# Editing a minibinder against a Sphingobacterium immunity protein

The starting design is a 68-residue minibinder that pairs two of its strands with strands of the target, immunity protein 50 of a polymorphic toxin system from an unclassified Sphingobacterium. All structures and binding outcomes here are computed predictions, not measurements.

Target sequence: MKRIKNVENITSIYSTWKPSDIAFVKSLEWSIQNVVMVFYCQLRESVDGWPNTSEDFFEVSIIFENISSFKLDFSSAGLQLISGFDILDISDNGLEKINFQIEDYENDSINFCCEEVEINEVSNPVKISIG

Starting binder: QELRLRIEFPDVAADDDAGEVRLSVEIDPAQNKVTVKLSSDDEEVEAPSPESVEASSAGVIVEILPEQ

Predicted starting complex, target first:
Amino acid sequence: MKRIKNVENITSIYSTWKPSDIAFVKSLEWSIQNVVMVFYCQLRESVDGWPNTSEDFFEVSIIFENISSFKLDFSSAGLQLISGFDILDISDNGLEKINFQIEDYENDSINFCCEEVEINEVSNPVKISIG
Amino acid sequence: QELRLRIEFPDVAADDDAGEVRLSVEIDPAQNKVTVKLSSDDEEVEAPSPESVEASSAGVIVEILPEQ
């Protein structure tokens, strides 16, 4: 079983954080075999109104190491909501260095595999504009 | 030559009348290949290229550069 590295960088501040709290991609950078993405996150509590664009979002930077099969397909008049973001441990499939699958189970807007997932940075809450 | 991709998604929406923007990205690190397609232009930004490529549609900024 593989675990996300440094997840305590988020959970020490937002103890109930889950990958499904990721709402938008702020930026993406690919270099060599790694992708670094910065996400806008908002805790998804028991309300149907997630995300609430009148409230702040916090930023999470995540490093995805040794990526493969990377596809991203956004169609939006502004920031693309990723309503089904998930990070799955697929290490039991027995494919060497393919340990995680990143997906959007609602809209298939992003899908790729990687060897390791590492939380890099968590930033202070910010207000964003949604078109 | 190694490539680097950077994409920025602005948090200011495009004009409501502009309609949807479509962005398609595929990355194949093993072949040092990246394919980016923005809507309405149907342009494909394909590496490798000897020049830096920068494209934008509805505020989405895409930059493909040689590795530093």
């Amino acid at each position: 079983m593989k675990r996300i590295k440094n997840v305590e960088n988020i959970t020490s501040i937002y103890s109930t954080w889950k990958p499904s709290d990721i709402a938008f991609v702020k930026s993406l950078e690919w270099s060599i075999q790694n992708v670094v993405m910065v996400f806008y996150c908002q805790l998804r509590e028991s309300v149907d109104g997630w995300p609430n664009t009148s409230e702040d979002f916090f930023e999470v930077s995540i490093i995805f190491e040794n990526i493969s099969s990377f596809k991203l397909d956004f169609s939006s008049a502004g920031l693309q909501l990723i309503s089904g973001f998930d990070i799955l441990d697929i290490s039991d499939n027995g494919l060497e260095k393919i340990n995680f699958q990143i997906e959007d189970y609602e809209n298939d807007s992003i899908n790729f595999c990687c060897e390791e997932v590492e939380i890099n940075e968590v930033s202070n809450p910010v207000k964003i504009s949604i078109g | 030559q190694e490539l680097r991709l950077r994409i920025e998604f602005p948090d200011v929406a495009a004009d409501d009348d502009a309609g949807e923007v479509r962005l398609s990205v595929e990355i194949d690190p093993a072949q040092n290949k990246v394919t980016v397609k923005l809507s309405s232009d149907d342009e494909e930004v394909e590496a490798p290229s000897p020049e830096s490529v920068e494209a934008s549609s509805a505020g989405v900024i895409v930059e493909i550069l040689p590795e530093q």

The binder's first strand makes backbone hydrogen bonds with target K26, L28 and W30, and its second with target F70, L72 and F74. Binder L3, L5, I27, P29 and V34 gather around target W30.

Each candidate is made from the template, the best design so far, and compared with it. Edits always name binder residues.

## G19K, I27W and E67K

The modelled interface deteriorates sharply, and no reliable pose emerges. In the template, binder I27 nestles against target W30, I67 and F70, where tryptophan may be too bulky. The other edits could contribute, since binder E67 hydrogen-bonds to target S31 and binder G19 grazes target A77.

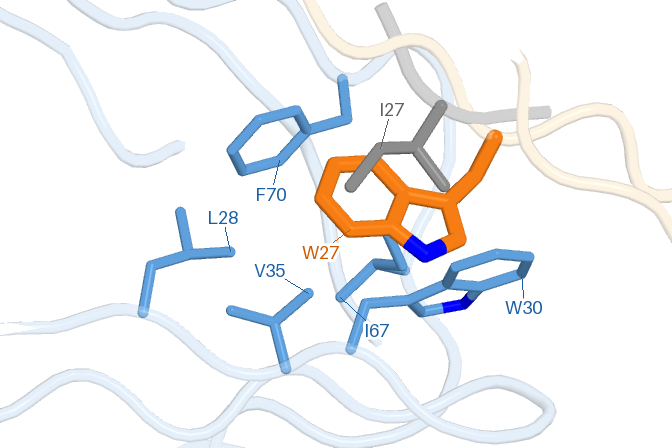
I27W laid onto the template's pose near target W30, I67 and F70, with the old side chain gray, the new one orange and target residues blue. Dashes in these pictures mark polar contacts in a single prediction; only those that persist from model to model count as bonds in the text.

## R4Q, F9Y and E26R

These edits are expected to hurt badly, and the binder's placement becomes uncertain. Glutamine cannot keep binder R4's salt bridge to target E29, while tyrosine adds a hydroxyl near target V25, K26 and F74. E26R brings a positive charge beside target K71, suggesting repulsion.

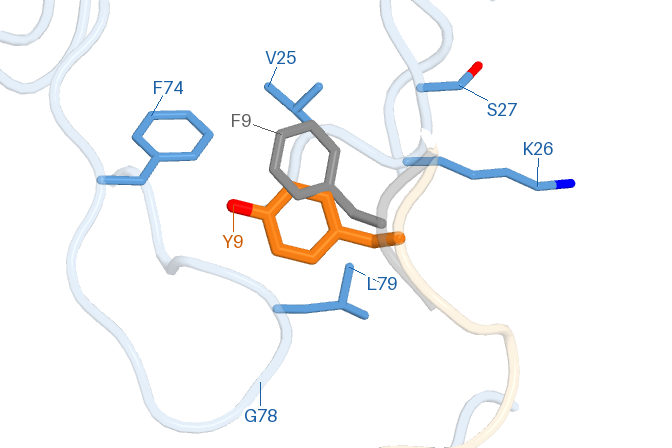
F9Y near target V25, K26 and F74.

## V12R, E26M and I27H

Predicted binding is far worse, with no dependable pose. Binder V12 only brushes target S129 in the template, and binder E26 lies against target K71. A plausible culprit is polar histidine in I27's hydrophobic site, although that edit is not isolated.

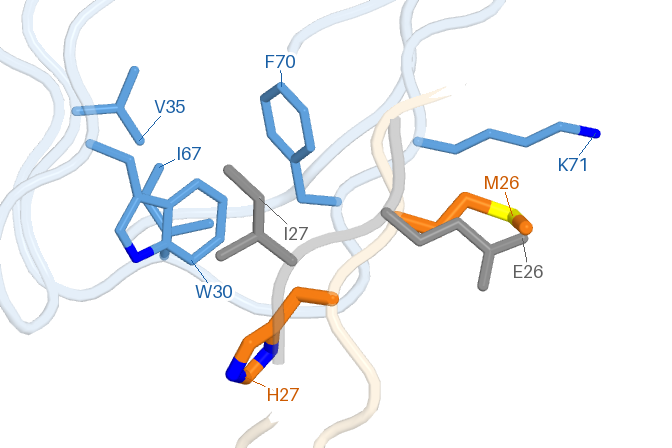
I27H and E26M near target W30, I67, F70 and K71.

## F9M, A13L and A14P

The modelled interface improves, and this candidate becomes the template. Where binder A13 hardly reaches target G131, leucine contacts target F24, T53 and I128 through I130, and forms a backbone hydrogen bond with S129. Binder P14 adds contacts with target F24 and L79. Binder M9 keeps target K26 and F74 but loses V25.

The neighbouring loop residues engage too: binder P10 meets target G78, and binder D11 and V12 hydrogen-bond to target Y40 and L79, respectively. Anchoring this loop on a hydrophobic patch probably explains the gain, though the three edits share the credit.

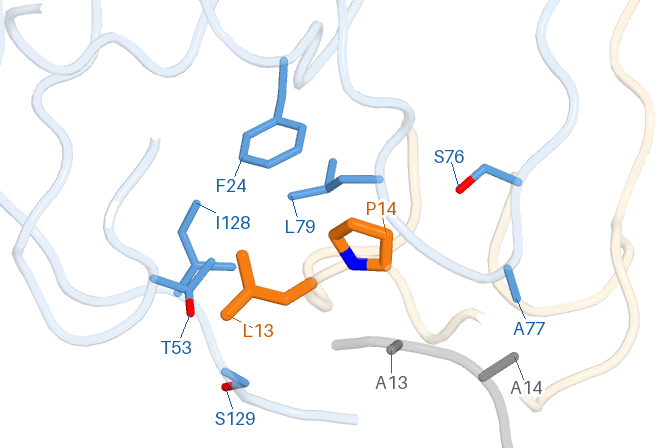
A13L and A14P near target F24, T53, L79 and I128, with the old binder laid onto the new pose.

## L13Q, L23M and V34I

A large deterioration is predicted, and the pose is unresolved. Glutamine puts a polar amide in the site that binder L13 has just filled. The other edits stay hydrophobic but may disturb the fit of binder L23 against target L72 and F74, or of binder V34 against target W30.

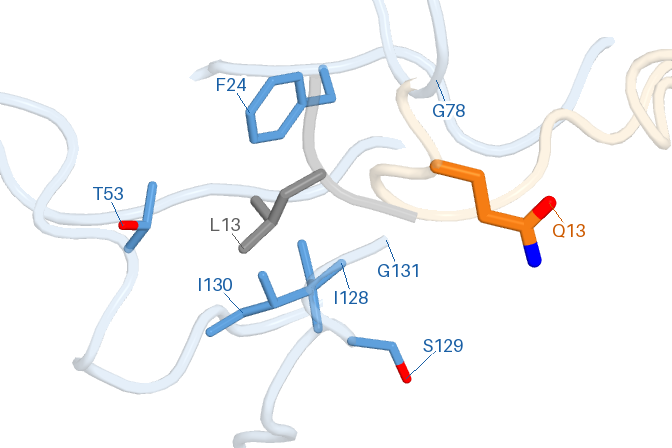
L13Q laid onto the template's pose near target F24, T53 and I128.

## R4K, E20L and I27A

This combination is expected to hurt greatly. Binder A27 keeps its backbone bond to target F70 but no longer reaches target I67. Binder K4 loses the salt bridge to target E29, and binder L20 trades a hydrogen bond to target S75 for contact with S76. Binder L3, L5 and P29 each lose a contact too, suggesting a loosened hydrophobic cluster.

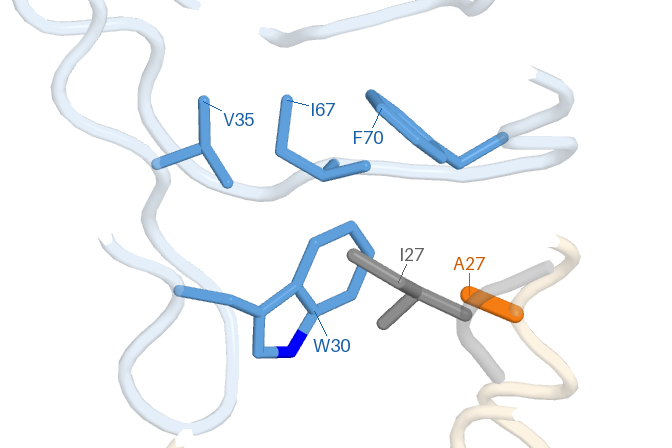
I27A near target W30, I67 and F70.

## L13R, L23N and E67D

The computed interface deteriorates severely, leaving no trustworthy pose. Two leucines that cover hydrophobic target surface become charged or polar, and burying such groups is usually costly. E67D also shortens the side chain that reaches target S31.

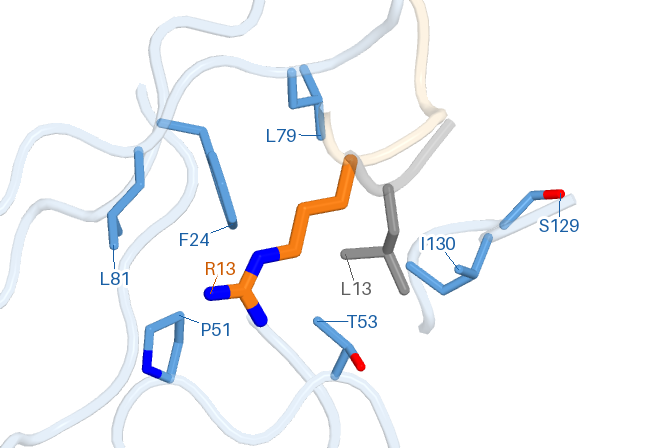
L13R near target F24, T53, L79 and I130.

## R4K, I7K and E26P

Modelled binding falls steeply, and the binder finds no convincing position. Proline lacks a backbone amide hydrogen and may distort the second strand between binder V25 and I27, both paired with the target. I7K places a charge near target L28, and R4K alters the partner of target E29.

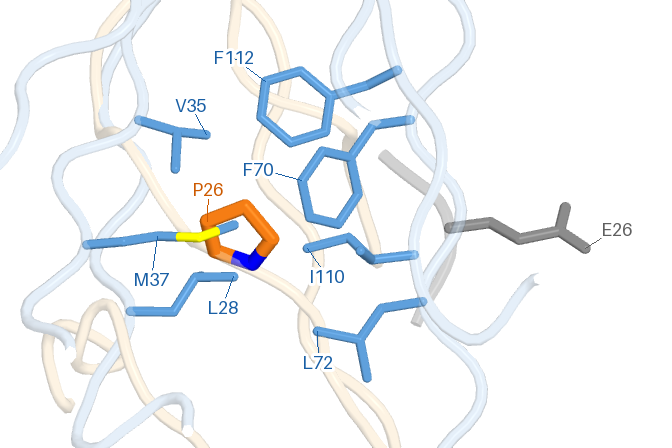
E26P laid onto the template's pose, with target L28, F70 and L72.

## R4F, L5K and K33Y

The modelled interface becomes much worse. Binder K5 retains its backbone bond and contact with target W30 but loses target L28. Binder F4 touches target S31 instead of pairing with E29, and binder Y33 makes no lasting contact. Binder L3 also leaves target W30, and binder E20 leaves target S75. Strand pairing alone seems insufficient here.

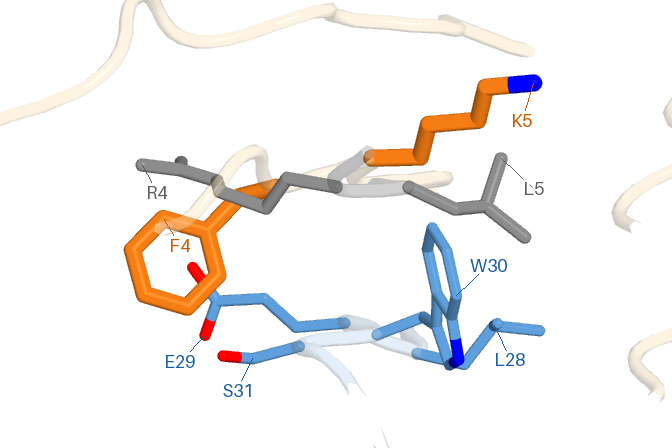
L5K and R4F near target L28, E29, W30 and S31.

## P10V, L13M and R22H

These edits are expected to hurt. Binder M13 keeps only target T53 from leucine's broad footprint, suggesting that shape matters as well as hydrophobicity. Binder V10 loses target G78, and binder H22 replaces a salt bridge to target D73 with a hydrogen bond. The bond from binder D11 to target Y40 also disappears.

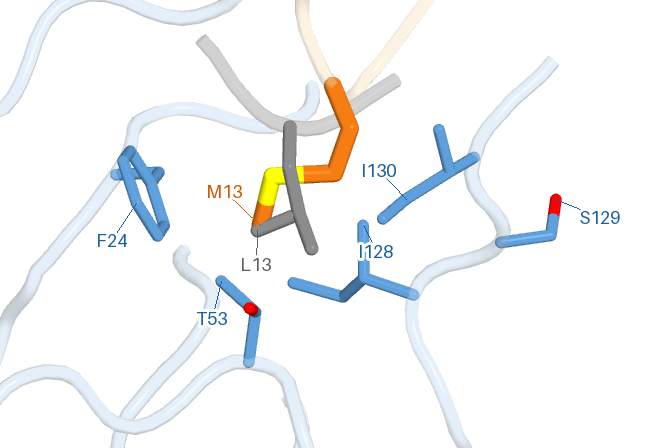
L13M near target F24, T53 and I128.

## E8Q, L23I and S24A

Predicted binding is essentially unchanged, so the template stays. Binder Q8 gains a hydrogen bond to the backbone of target K26. Binder I23 keeps its backbone bond but loses packing against target L72 and F74, while position 24 remains peripheral. Gains and losses may cancel.

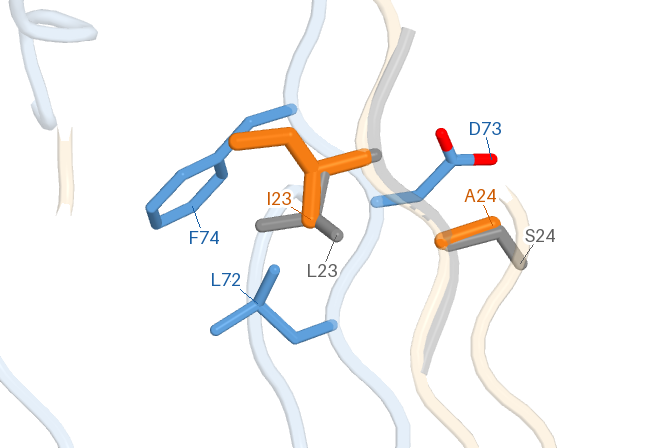
L23I and S24A near target L72, D73 and F74.

## V12S, A18M and E26D

The modelled interface deteriorates. Binder D26 gains a salt bridge to target K71, but binder S12 loses contact with target G131, and binder M18 only skims the surface. Binder L13, P14 and L23 each shed a contact, which may outweigh the new charge pair.

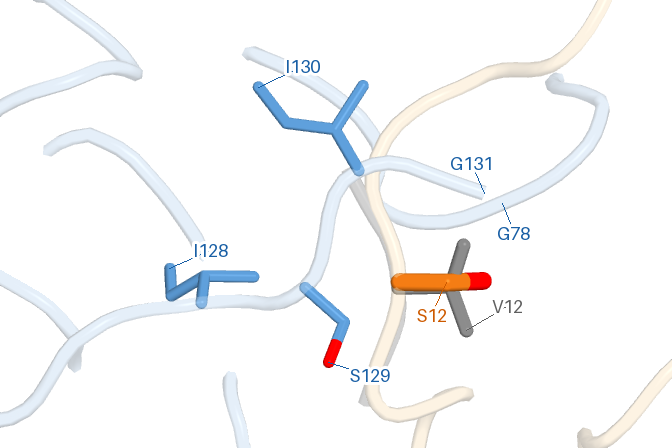
V12S near target G78, I130 and G131.

## D11N, P14K and E20L

Little difference is predicted, and the edits are not kept. Binder N11 loses the hydrogen bond to target Y40, and binder L20 the one to target S75. Binder K14 exchanges proline's packing for a backbone bond to target I130, which may partly compensate.

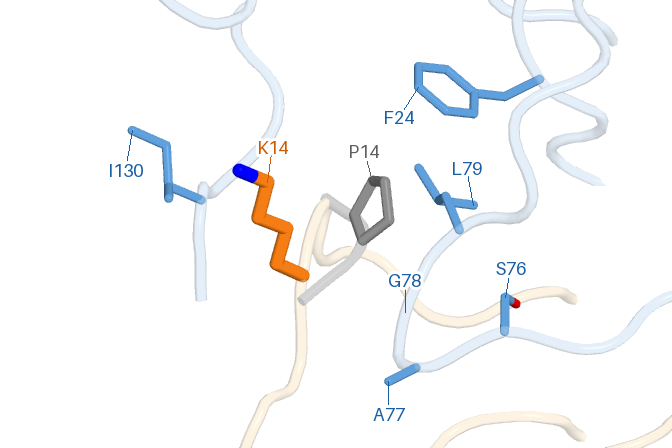
P14K near target F24, L79 and I130.

## L5V, V25I and K33E

This candidate is expected to bind less well. The shorter binder V5 still touches target W30 but misses L28, as lysine does there. Binder I25 keeps valine's contacts with target F70 and L72, although binder L23 loses target F74. Position 33 stays marginal, so lost packing is the likelier explanation.

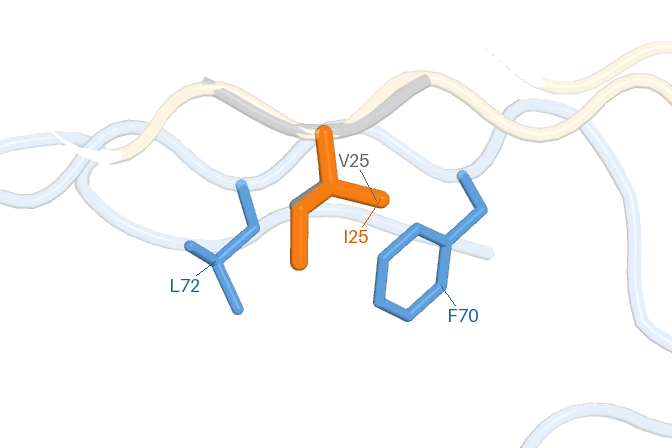
V25I near target F70 and L72.

## E2R, L13I and V21A

The edits are expected to help, and all three pass into the template. Binder I13 keeps target F24, T53 and I128, newly reaches F57, and makes backbone bonds with both S129 and G131. Binder R2 hydrogen-bonds to the backbone of target I32. Binder A21 adds a backbone bond to target S75 and contact with A77, while binder E20 releases S75. Each edit gains contacts, so none can claim the improvement alone.

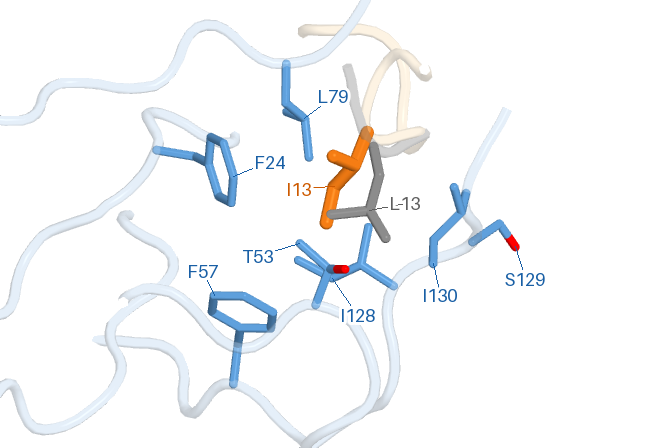
L13I near target F24, T53, F57 and I128.

## L3P, I13L and V45H

The computed interface deteriorates, and the template stands. Restoring leucine at binder position 13 gives up target F57 and the bond to G131. That fits a preference for isoleucine, but binder P3 also loses leucine's contact with target W30. Position 45 makes no persistent target contact in either form.

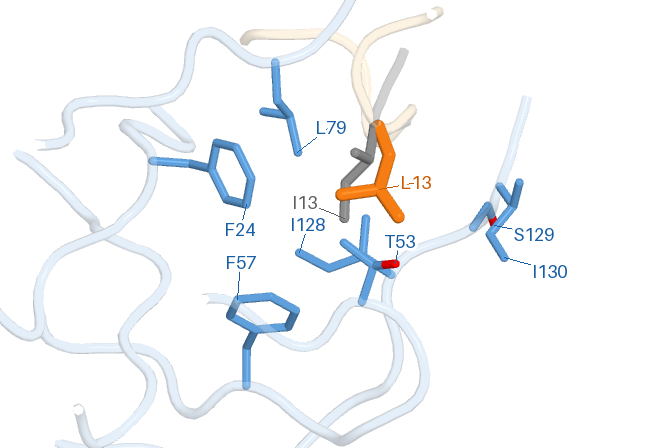
I13L near target F24, T53, F57 and I128.

## The resulting design

The best design carries E2R, F9M, A13I, A14P and V21A. It is predicted to bind far better than the start, with a confidently modelled interface.

Final binder: QRLRLRIEMPDVIPDDDAGEARLSVEIDPAQNKVTVKLSSDDEEVEAPSPESVEASSAGVIVEILPEQ

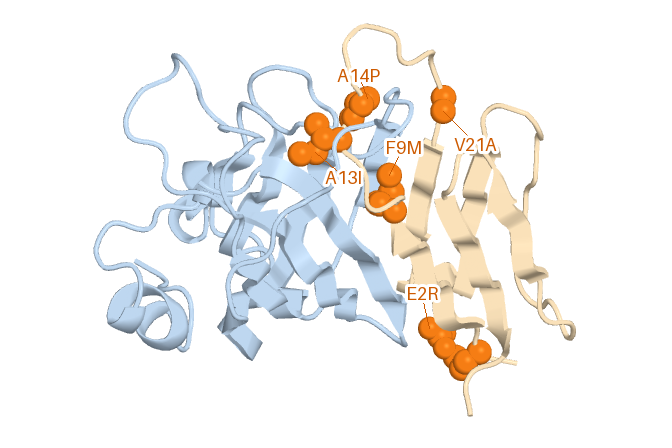
The final complex, with the target pale blue, the binder pale orange and side chains that differ from the start as orange spheres.

## What this target wants

The predictions favor two paired strands backed by fitted hydrophobic side chains. Binder L5 spans target L28 and W30, and binder I27 fits among target W30, I67 and F70. Binder L3, M9, L23 and V25 extend this packing.

They also favor a loop anchored by a branched aliphatic residue at binder position 13, against target F24, T53 and I128, with isoleucine in the best combination. Binder positions 11, 14 and 20 appear more tolerant.

Because edits come in groups, the cautions are inferences. The predictions argue against polar or charged residues at binder positions 5, 13, 23 and 27, a shorter side chain at 5, a much larger or smaller one at 27, and proline within the paired strands.